# Mutating a minibinder against the toxin RelE

The target was the addiction module toxin RelE from Bacteroidota.

Target sequence: MAYKLEIRGEAEEEIFEAYKWYEEQTPGLGERFIVELEAVFNKISRTPLHYKIARSVFRQASIKSFPFVVYFEINRDNIVVYSVFHTSRKPHKRF

Starting binder sequence: MSFEEEKRGFMSILMDVAEIAEKMEGEPPSASFFSVFVRKVLKPGRFPKILKKYLEAKENGELEEFRREMVEWLRE

In silico complex, binder last:
């Protein structure tokens, strides 16, 4: 059974920012980022307990081929994605 | 248009369209809705035109028509 996955506004902003940056580097690279992000979201929604706990109830999943991590929480039947965050940044105060 | 203005426009449109999609579906939009939105909306050259239409619709009181058209297009 797959969980319903919701994306918080801060994570949506981060995804927009990453997409625009990659597209400015190489046309099509932002689209490749979204493809890999969607793959991770699908895996998270199917098997969220396979991902290690970063802190308390928050889990993390790496995006294939891109230096980003998805931070999320399991809340009963839902998954809440709080951040899509570049690995060279320190985890910051929004957690 | 600045990057920050473009980002705010993206977020406004996303929230607005997601709200209408939720009313039509009877449940919150999924991550797949978000993925489709990004892929269709952020294609090169496309988003500036969409944002311009959104801002004109907002100014002219035509947001309901814009939202319906966007949801219909996203479902294609």
């Amino acid at each position: 059974m797959a969980y319903k996955l919701e994306i918080r506004g801060e994570a949506e902003e981060e995804i927009f920012e990453a997409y625009k940056w990659y597209e400015e580097q190489t046309p099509g690279l932002g689209e490749r980022f979204i493809v890999e992000l969607e793959a991770v979201f699908n895996k998270i929604s199917r098997t969220p307990l396979h991902y290690k706990i970063a802190r308390s109830v928050f889990r993390q999943a790496s995006i294939k081929s891109f230096p980003f991590v998805v931070y999320f929480e399991i809340n009963r039947d839902n998954i809440v994605v709080y951040s899509v965050f570049h690995t060279s940044r320190k985890p910051h105060k929004r957690f | 248009m600045s990057f920050e203005e473009e980002k705010r426009g993206f977020m406004s449109i996303l929230m607005d369209v997601a709200e209408i999609a939720e009313k039509m579906e009877g449940e919150p939009p999924s991550a797949s809705f978000f993925s489709v939105f990004v892929r269709k909306v952020l294609k090169p050259g496309r988003f500036p035109k969409i944002l311009k239409k959104y801002l004109e619709a907002k100014e002219n009181g035509e947001l309901e028509e814009f939202r319906r058209e966007m949801v219909e297009w996203l479902r294609e």

All structures and outcomes were computed rather than measured, with each effect taken from a comparison of predicted interfaces.

1. The starting design served as the baseline, and the first mutant changed its leucine 14 to asparagine. This leucine, in helix 1, lay against target Glu12. The mutation was predicted to disfavor binding strongly, and the mutant could not be placed reliably on the target. Asparagine is polar and a poor helix former, so it may have removed nonpolar bulk that supported the binding face.

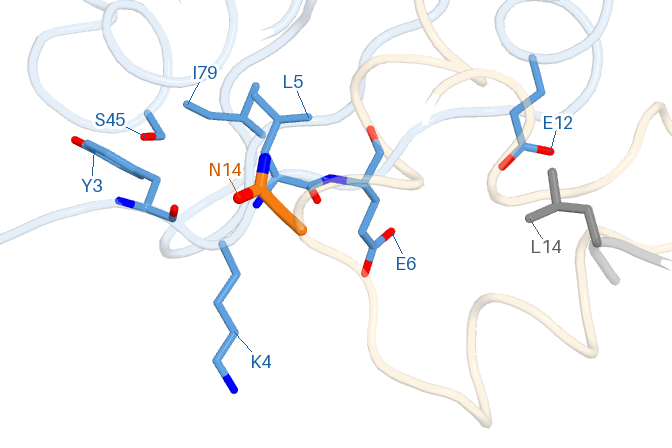
Leucine 14 to asparagine, overlaid on the baseline pose near target Leu5 and Glu12, with the old side chain gray, the new one orange and target residues blue. Each close-up shows one of several predicted models, with close polar atoms joined by dashes; the text follows the consensus of the predictions, so the two can differ.

2. The next mutation was lysine 7 to glutamine, also in helix 1. The lysine rested on target Phe16 and Glu17 and formed a salt bridge with the latter. Predicted binding was far worse than that of the baseline, and no dependable complex emerged. Glutamine lacks both the charge and part of the hydrocarbon stem of lysine, and either loss could have mattered beside an acid and an aromatic ring.

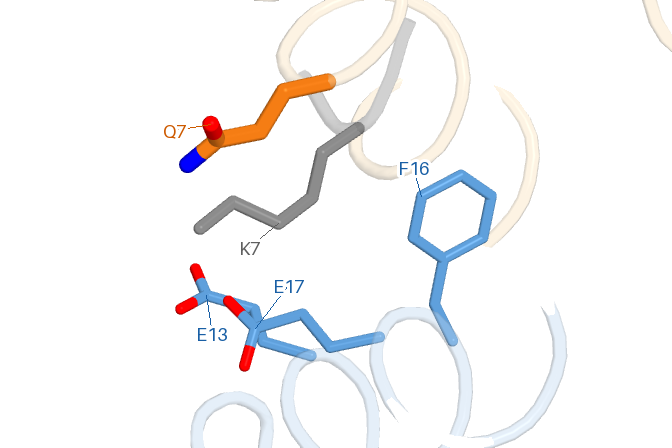
Lysine 7 to glutamine, overlaid on the baseline pose, with target Glu13, Phe16 and Glu17.

3. In helix 2, arginine 39 to tyrosine replaced a residue that formed a salt bridge with target Glu38. The model estimated that this diminished binding, and it left the binder's position uncertain. A neutral ring was probably a poor substitute for a flexible, positive side chain facing an acidic patch.

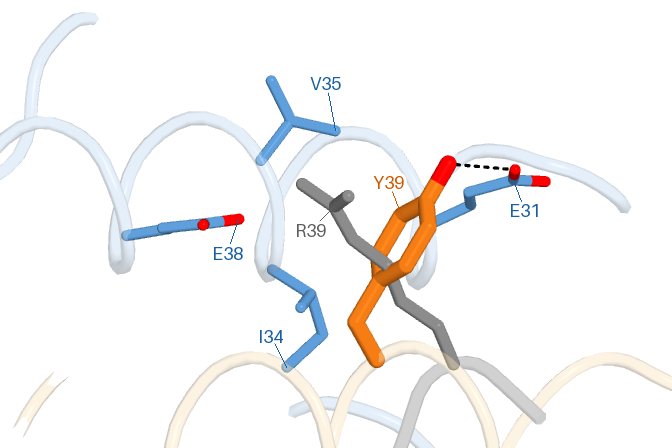
Arginine 39 to tyrosine, with target Glu31, Ile34 and Glu38.

4. Phenylalanine 34 to lysine altered a helix 2 residue that sat against target Ile7, Glu12 and Ile15. Applied to the baseline, it strongly disfavored binding in the model, and no trustworthy arrangement was found. Although lysine could in principle pair with the glutamate, burying a charge beside the isoleucines was likely too costly.

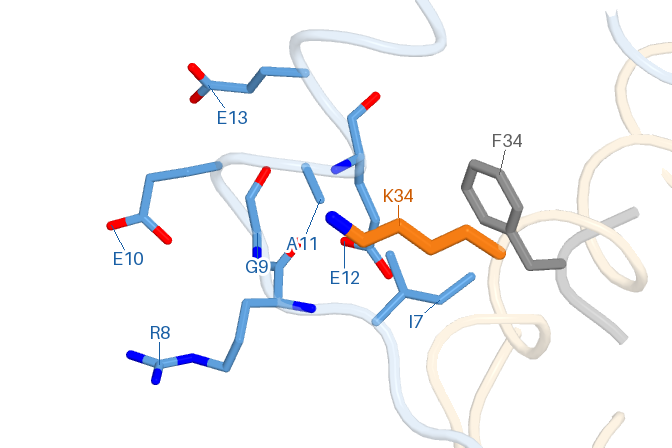
Phenylalanine 34 to lysine, overlaid on the baseline pose, with target Ile7 through Glu13.

5. Phenylalanine 34 to isoleucine put a branched hydrocarbon in place of the same ring, next to target Ile7, Glu12 and Ile15. Computed binding was worse than the baseline's, though the drop was smaller than with lysine. The new contacts could not be assigned. Hydrophobicity alone seemed insufficient, suggesting that the ring's size or flat shape also mattered.

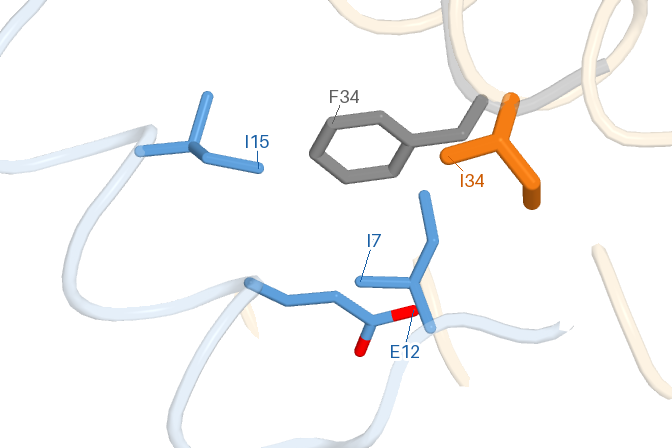
Phenylalanine 34 to isoleucine, overlaid on the baseline pose, with target Ile7, Glu12 and Ile15.

6. Lysine 43 to phenylalanine changed a binder loop residue that only grazed target Tyr19. By the model's estimate, binding diminished, and the mutant had no well-defined placement. The faint original contact did not explain this loss.

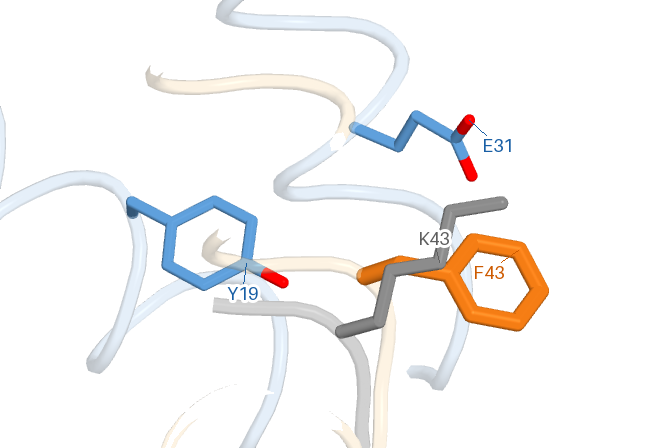
Lysine 43 to phenylalanine, with target Tyr19 and Glu31.

7. Lysine 7 to arginine kept the positive charge at the position that touched target Phe16 and paired with Glu17. The mutation was predicted to disfavor binding, and the complex was too uncertain to interpret. Charge was apparently not enough, and arginine's broad, polar tip may have fitted poorly beside the target's ring.

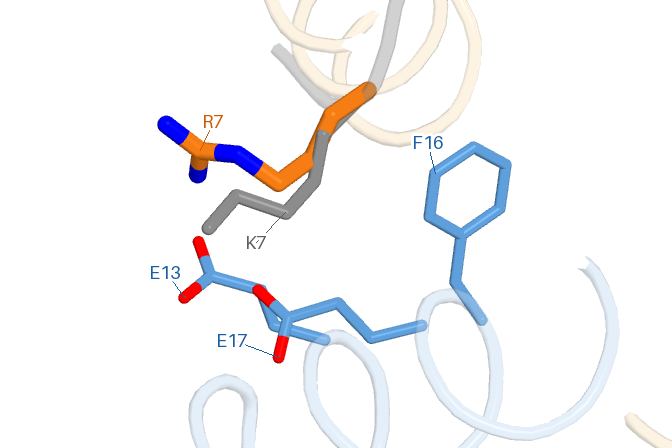
Lysine 7 to arginine, with target Glu13, Phe16 and Glu17.

8. Methionine 11 to aspartate replaced a helix 1 side chain lying across target Gly9, Glu12 and Glu13. Modelled binding fell below that of the baseline, with no reliable bound structure. Aspartate probably gave up the methionine's packing while bringing a negative charge close to the glutamates.

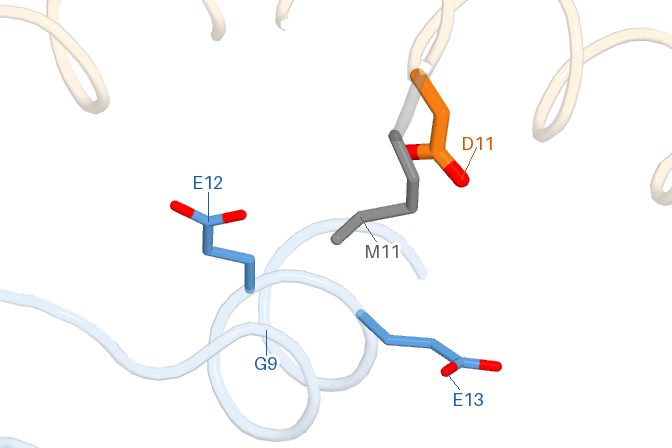
Methionine 11 to aspartate, with target Gly9, Glu12 and Glu13.

9. One helical turn along, methionine 15 to tyrosine changed a residue that had no consistent contact with the target. The model estimated that it boosted binding, and this mutant became the baseline. The tyrosine brushed target Gly9 and Glu12. Its rigid ring may have extended the edge of the interface, although such light contacts explained the gain only in part.

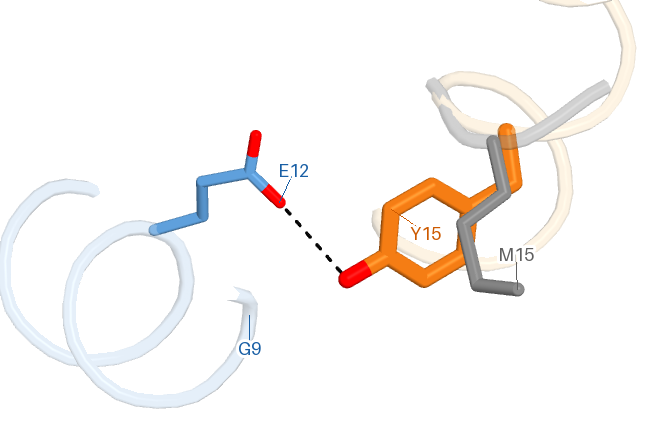
Methionine 15 to tyrosine, with target Gly9 and Glu12.

10. Serine 35 to lysine lengthened a helix 2 residue that touched and hydrogen-bonded to target Glu38. Applied to the new baseline, it disfavored predicted binding. The lysine lay along target Glu38 and Phe41 and hydrogen-bonded to Asn42, but made no salt bridge. Partly burying an unpaired charge may have cost more than these contacts returned.

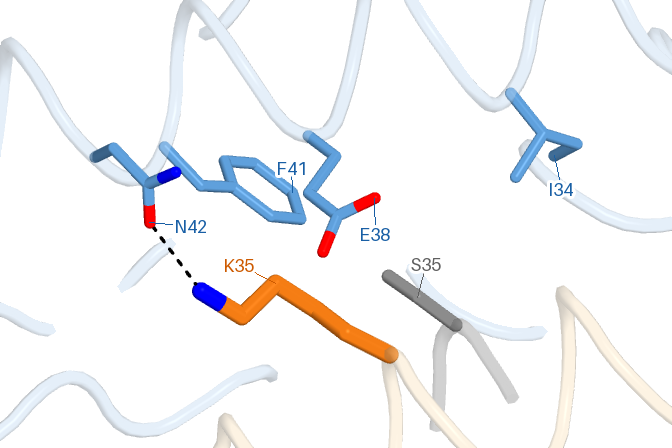
Serine 35 to lysine, with target Glu38, Phe41 and Asn42.

11. Serine 35 to leucine exchanged the same hydrogen-bonding partner of target Glu38 for a nonpolar residue. Predicted binding was far better than that of the baseline, and the mutation was carried forward. The leucine nestled against target Ile34, Glu38 and Phe41, while binder Glu6 picked up contact with target Phe16. Leucine likely filled a hydrophobic patch that serine was too small to cover and that suited lysine's charge poorly.

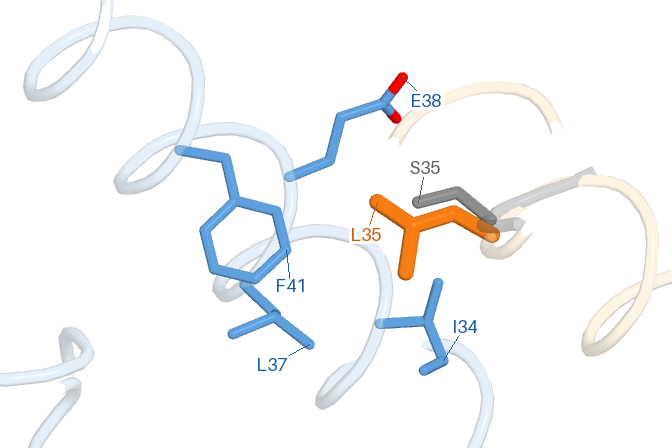
Serine 35 to leucine, with target Ile34, Leu37, Glu38 and Phe41.

12. Methionine 11 to histidine changed a residue that now rested on target Glu12 and Glu13. The model estimated diminished binding. Histidine reached the same glutamates, but binder Lys7 lost its packing against target Glu17. Together with the aspartate result, this suggested that a flexible, nonpolar chain fitted here better than a polar one, despite the acidic neighbors.

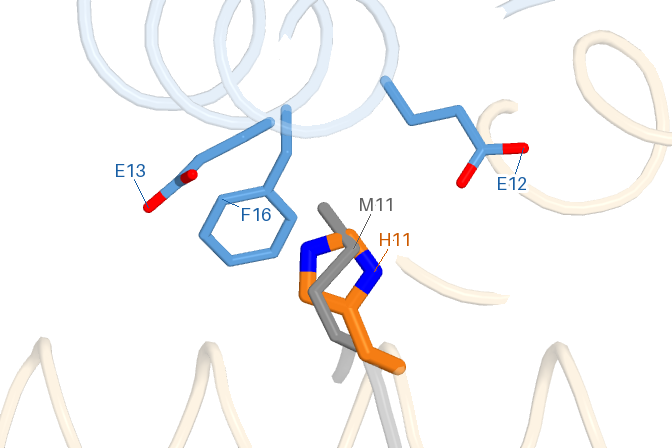
Methionine 11 to histidine, with target Glu12, Glu13 and Phe16.

13. Leucine 42 to tyrosine enlarged a helix 2 residue seated against target Phe16 and Tyr19. The mutation disfavored binding in the model. Tyrosine kept those partners and added packing and a hydrogen bond with target Lys20, while binder Lys7 gained a salt bridge to target Glu13. However, binder Glu6 came off target Phe16, binder Glu27 lost its salt bridge to target Lys4, and the backbone hydrogen bond between binder Ala31 and target Leu5 disappeared. The larger ring probably shifted the whole binder.

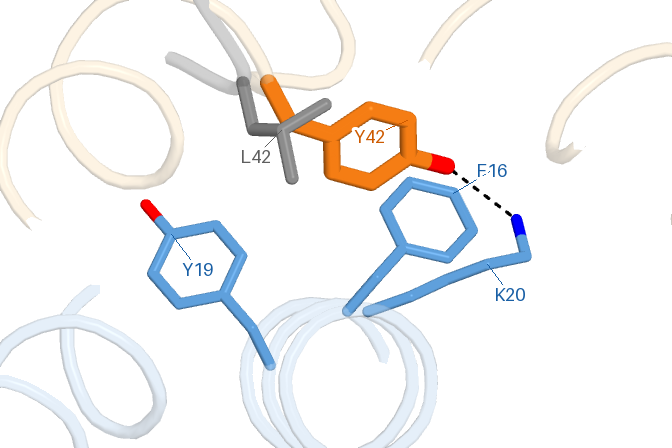
Leucine 42 to tyrosine, with target Phe16, Tyr19 and Lys20.

14. Lysine 7 to histidine placed a ring where the lysine still lay on target Phe16 and paired with Glu17. Computed binding was worse than the baseline's. Histidine touched target Glu13 and Phe16 without a salt bridge. Binder Phe3 lost its packing on target Lys20, as did binder Met11 on target Glu12 and Glu13, so the stiff, polar ring may have unsettled helix 1.

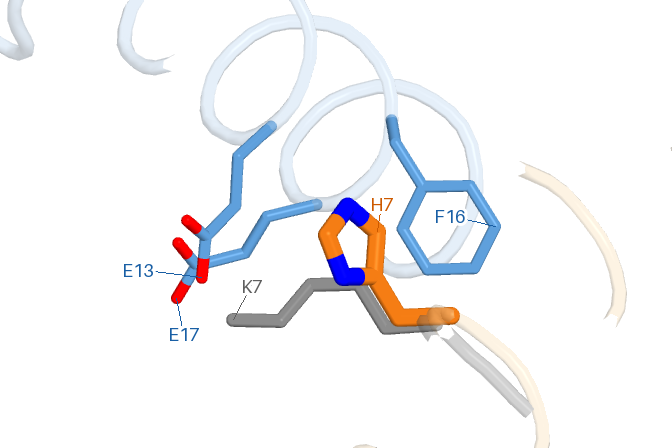
Lysine 7 to histidine, with target Glu13, Phe16 and Glu17.

15. Leucine 14 to tyrosine changed a residue that by now only skimmed target Glu12. The model estimated a boost in binding, and the mutant became the baseline. The tyrosine's own contact with that glutamate stayed marginal. Elsewhere, binder Lys7 gained a salt bridge to target Glu13, binder Tyr15 settled onto target Glu12, and binder Leu35 reached target Ile15. A large, mostly nonpolar side chain may have helped seat its neighbors, which would also fit the loss with asparagine.

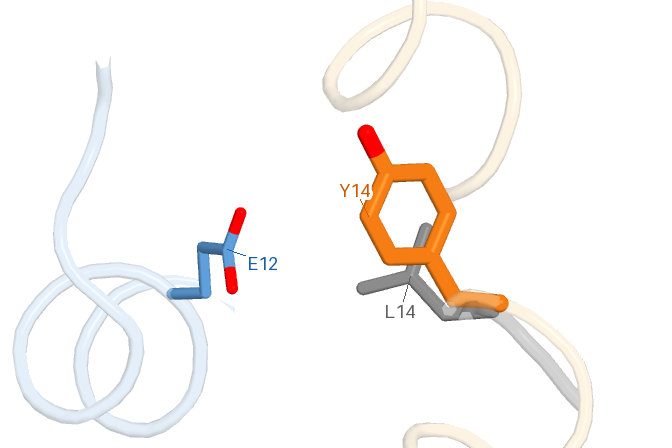
Leucine 14 to tyrosine, with target Glu12.

16. Proline 28 to glutamine altered a binder loop residue in glancing contact with target Lys4. It was predicted to be about neutral for binding and was not retained. The glutamine made a backbone hydrogen bond with that lysine. A bond at the rim competes with water, and any benefit may have been offset by losing proline's rigidity.

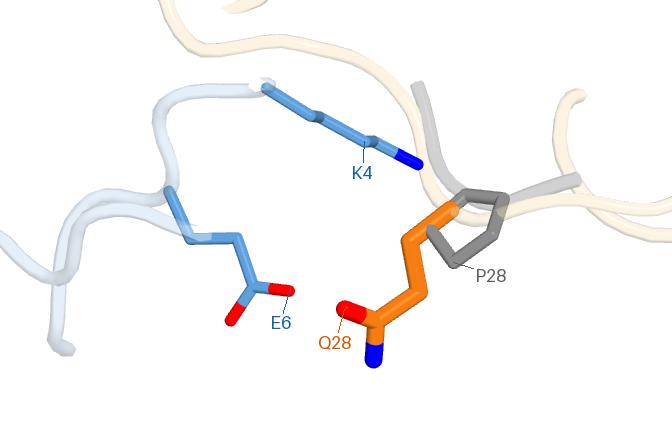
Proline 28 to glutamine, with target Lys4 and Glu6.

17. Lysine 7 to leucine replaced a residue that now lay against target Glu13 and Phe16 and formed salt bridges with Glu13 and Glu17. Predicted binding was on par with that of the baseline, which stayed unchanged. Leucine kept the packing without the salt bridges. Binder Ser32 gained a hydrogen bond to target Glu38, and binder Met11 lost its packing on target Glu13. In this background the charge appeared dispensable. Aliphatic packing may have been what glutamine, arginine and histidine reproduced poorly, though they were tested on earlier baselines.

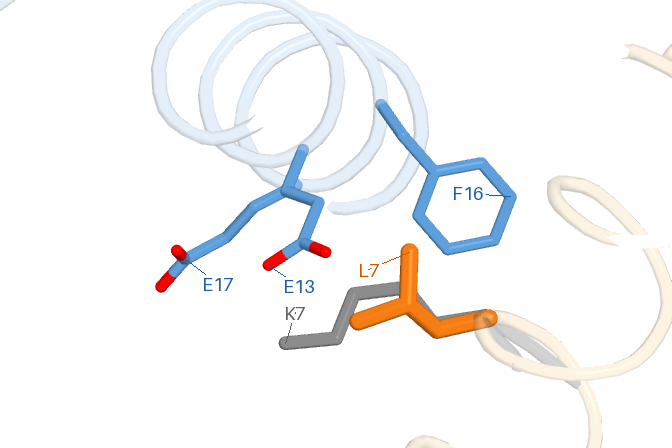
Lysine 7 to leucine, with target Glu13, Phe16 and Glu17.

18. Valine 38 to isoleucine slightly enlarged a helix 2 residue touching target Tyr19 and Ile34. The model estimated essentially no change in binding, and valine was kept. Isoleucine also reached target Ile15, but binder Leu35 lost that same contact and binder Lys7 lost its packing on target Glu13. The extra carbon seemed merely to redistribute the packing.

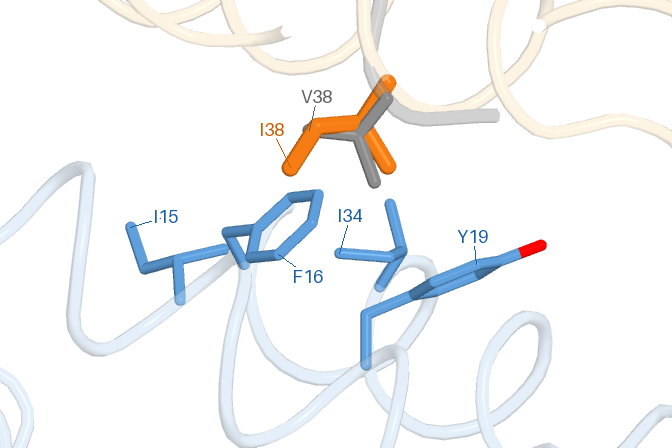
Valine 38 to isoleucine, with target Ile15, Tyr19 and Ile34.

The best design overall was mutant 15, which combined methionine 15 to tyrosine, serine 35 to leucine and leucine 14 to tyrosine. Its predicted binding was far better than that of the starting design, and its interface was modelled with confidence.

Final binder sequence: MSFEEEKRGFMSIYYDVAEIAEKMEGEPPSASFFLVFVRKVLKPGRFPKILKKYLEAKENGELEEFRREMVEWLRE

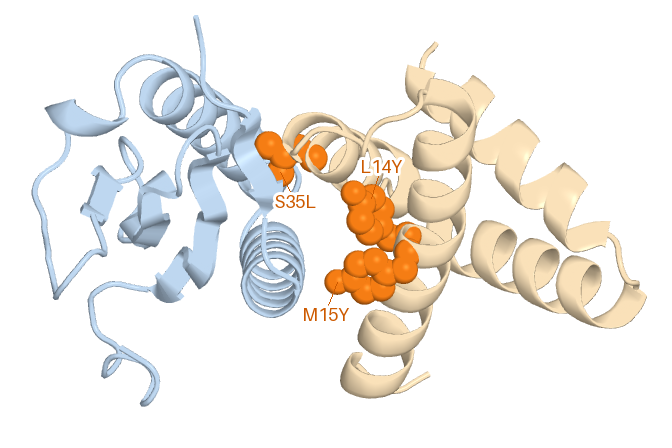
The whole final complex, with the target pale blue, the binder pale orange and the side chains that differ from the start as orange spheres.

Against this target, the predictions favored a hydrophobic face on binder helix 2. They preferred an aromatic Phe34 against target Ile7 and Ile15, and a nonpolar Leu35 against target Ile15, Ile34 and Phe41. Valine or isoleucine served at binder position 38, and leucine suited position 42 beside target Phe16 and Tyr19. A positive arginine was preferred to tyrosine at binder position 39, where it finally paired with target Glu31.

On helix 1, the favored design gathered binder Phe3, Glu6, Lys7 and Phe10 around target Phe16, with that glutamate also pairing with target Lys20. The predictions favored lysine or leucine at binder position 7, flexible methionine at 11 and tyrosines at 14 and 15, the latter hydrogen-bonding to target Glu12. They disfavored positive charge at binder positions 34 and 35, short polar residues at 11 and 14, and the rings tried at 7, 11, 42 and 43. Added local contacts brought no predicted gain when contacts elsewhere were lost in exchange.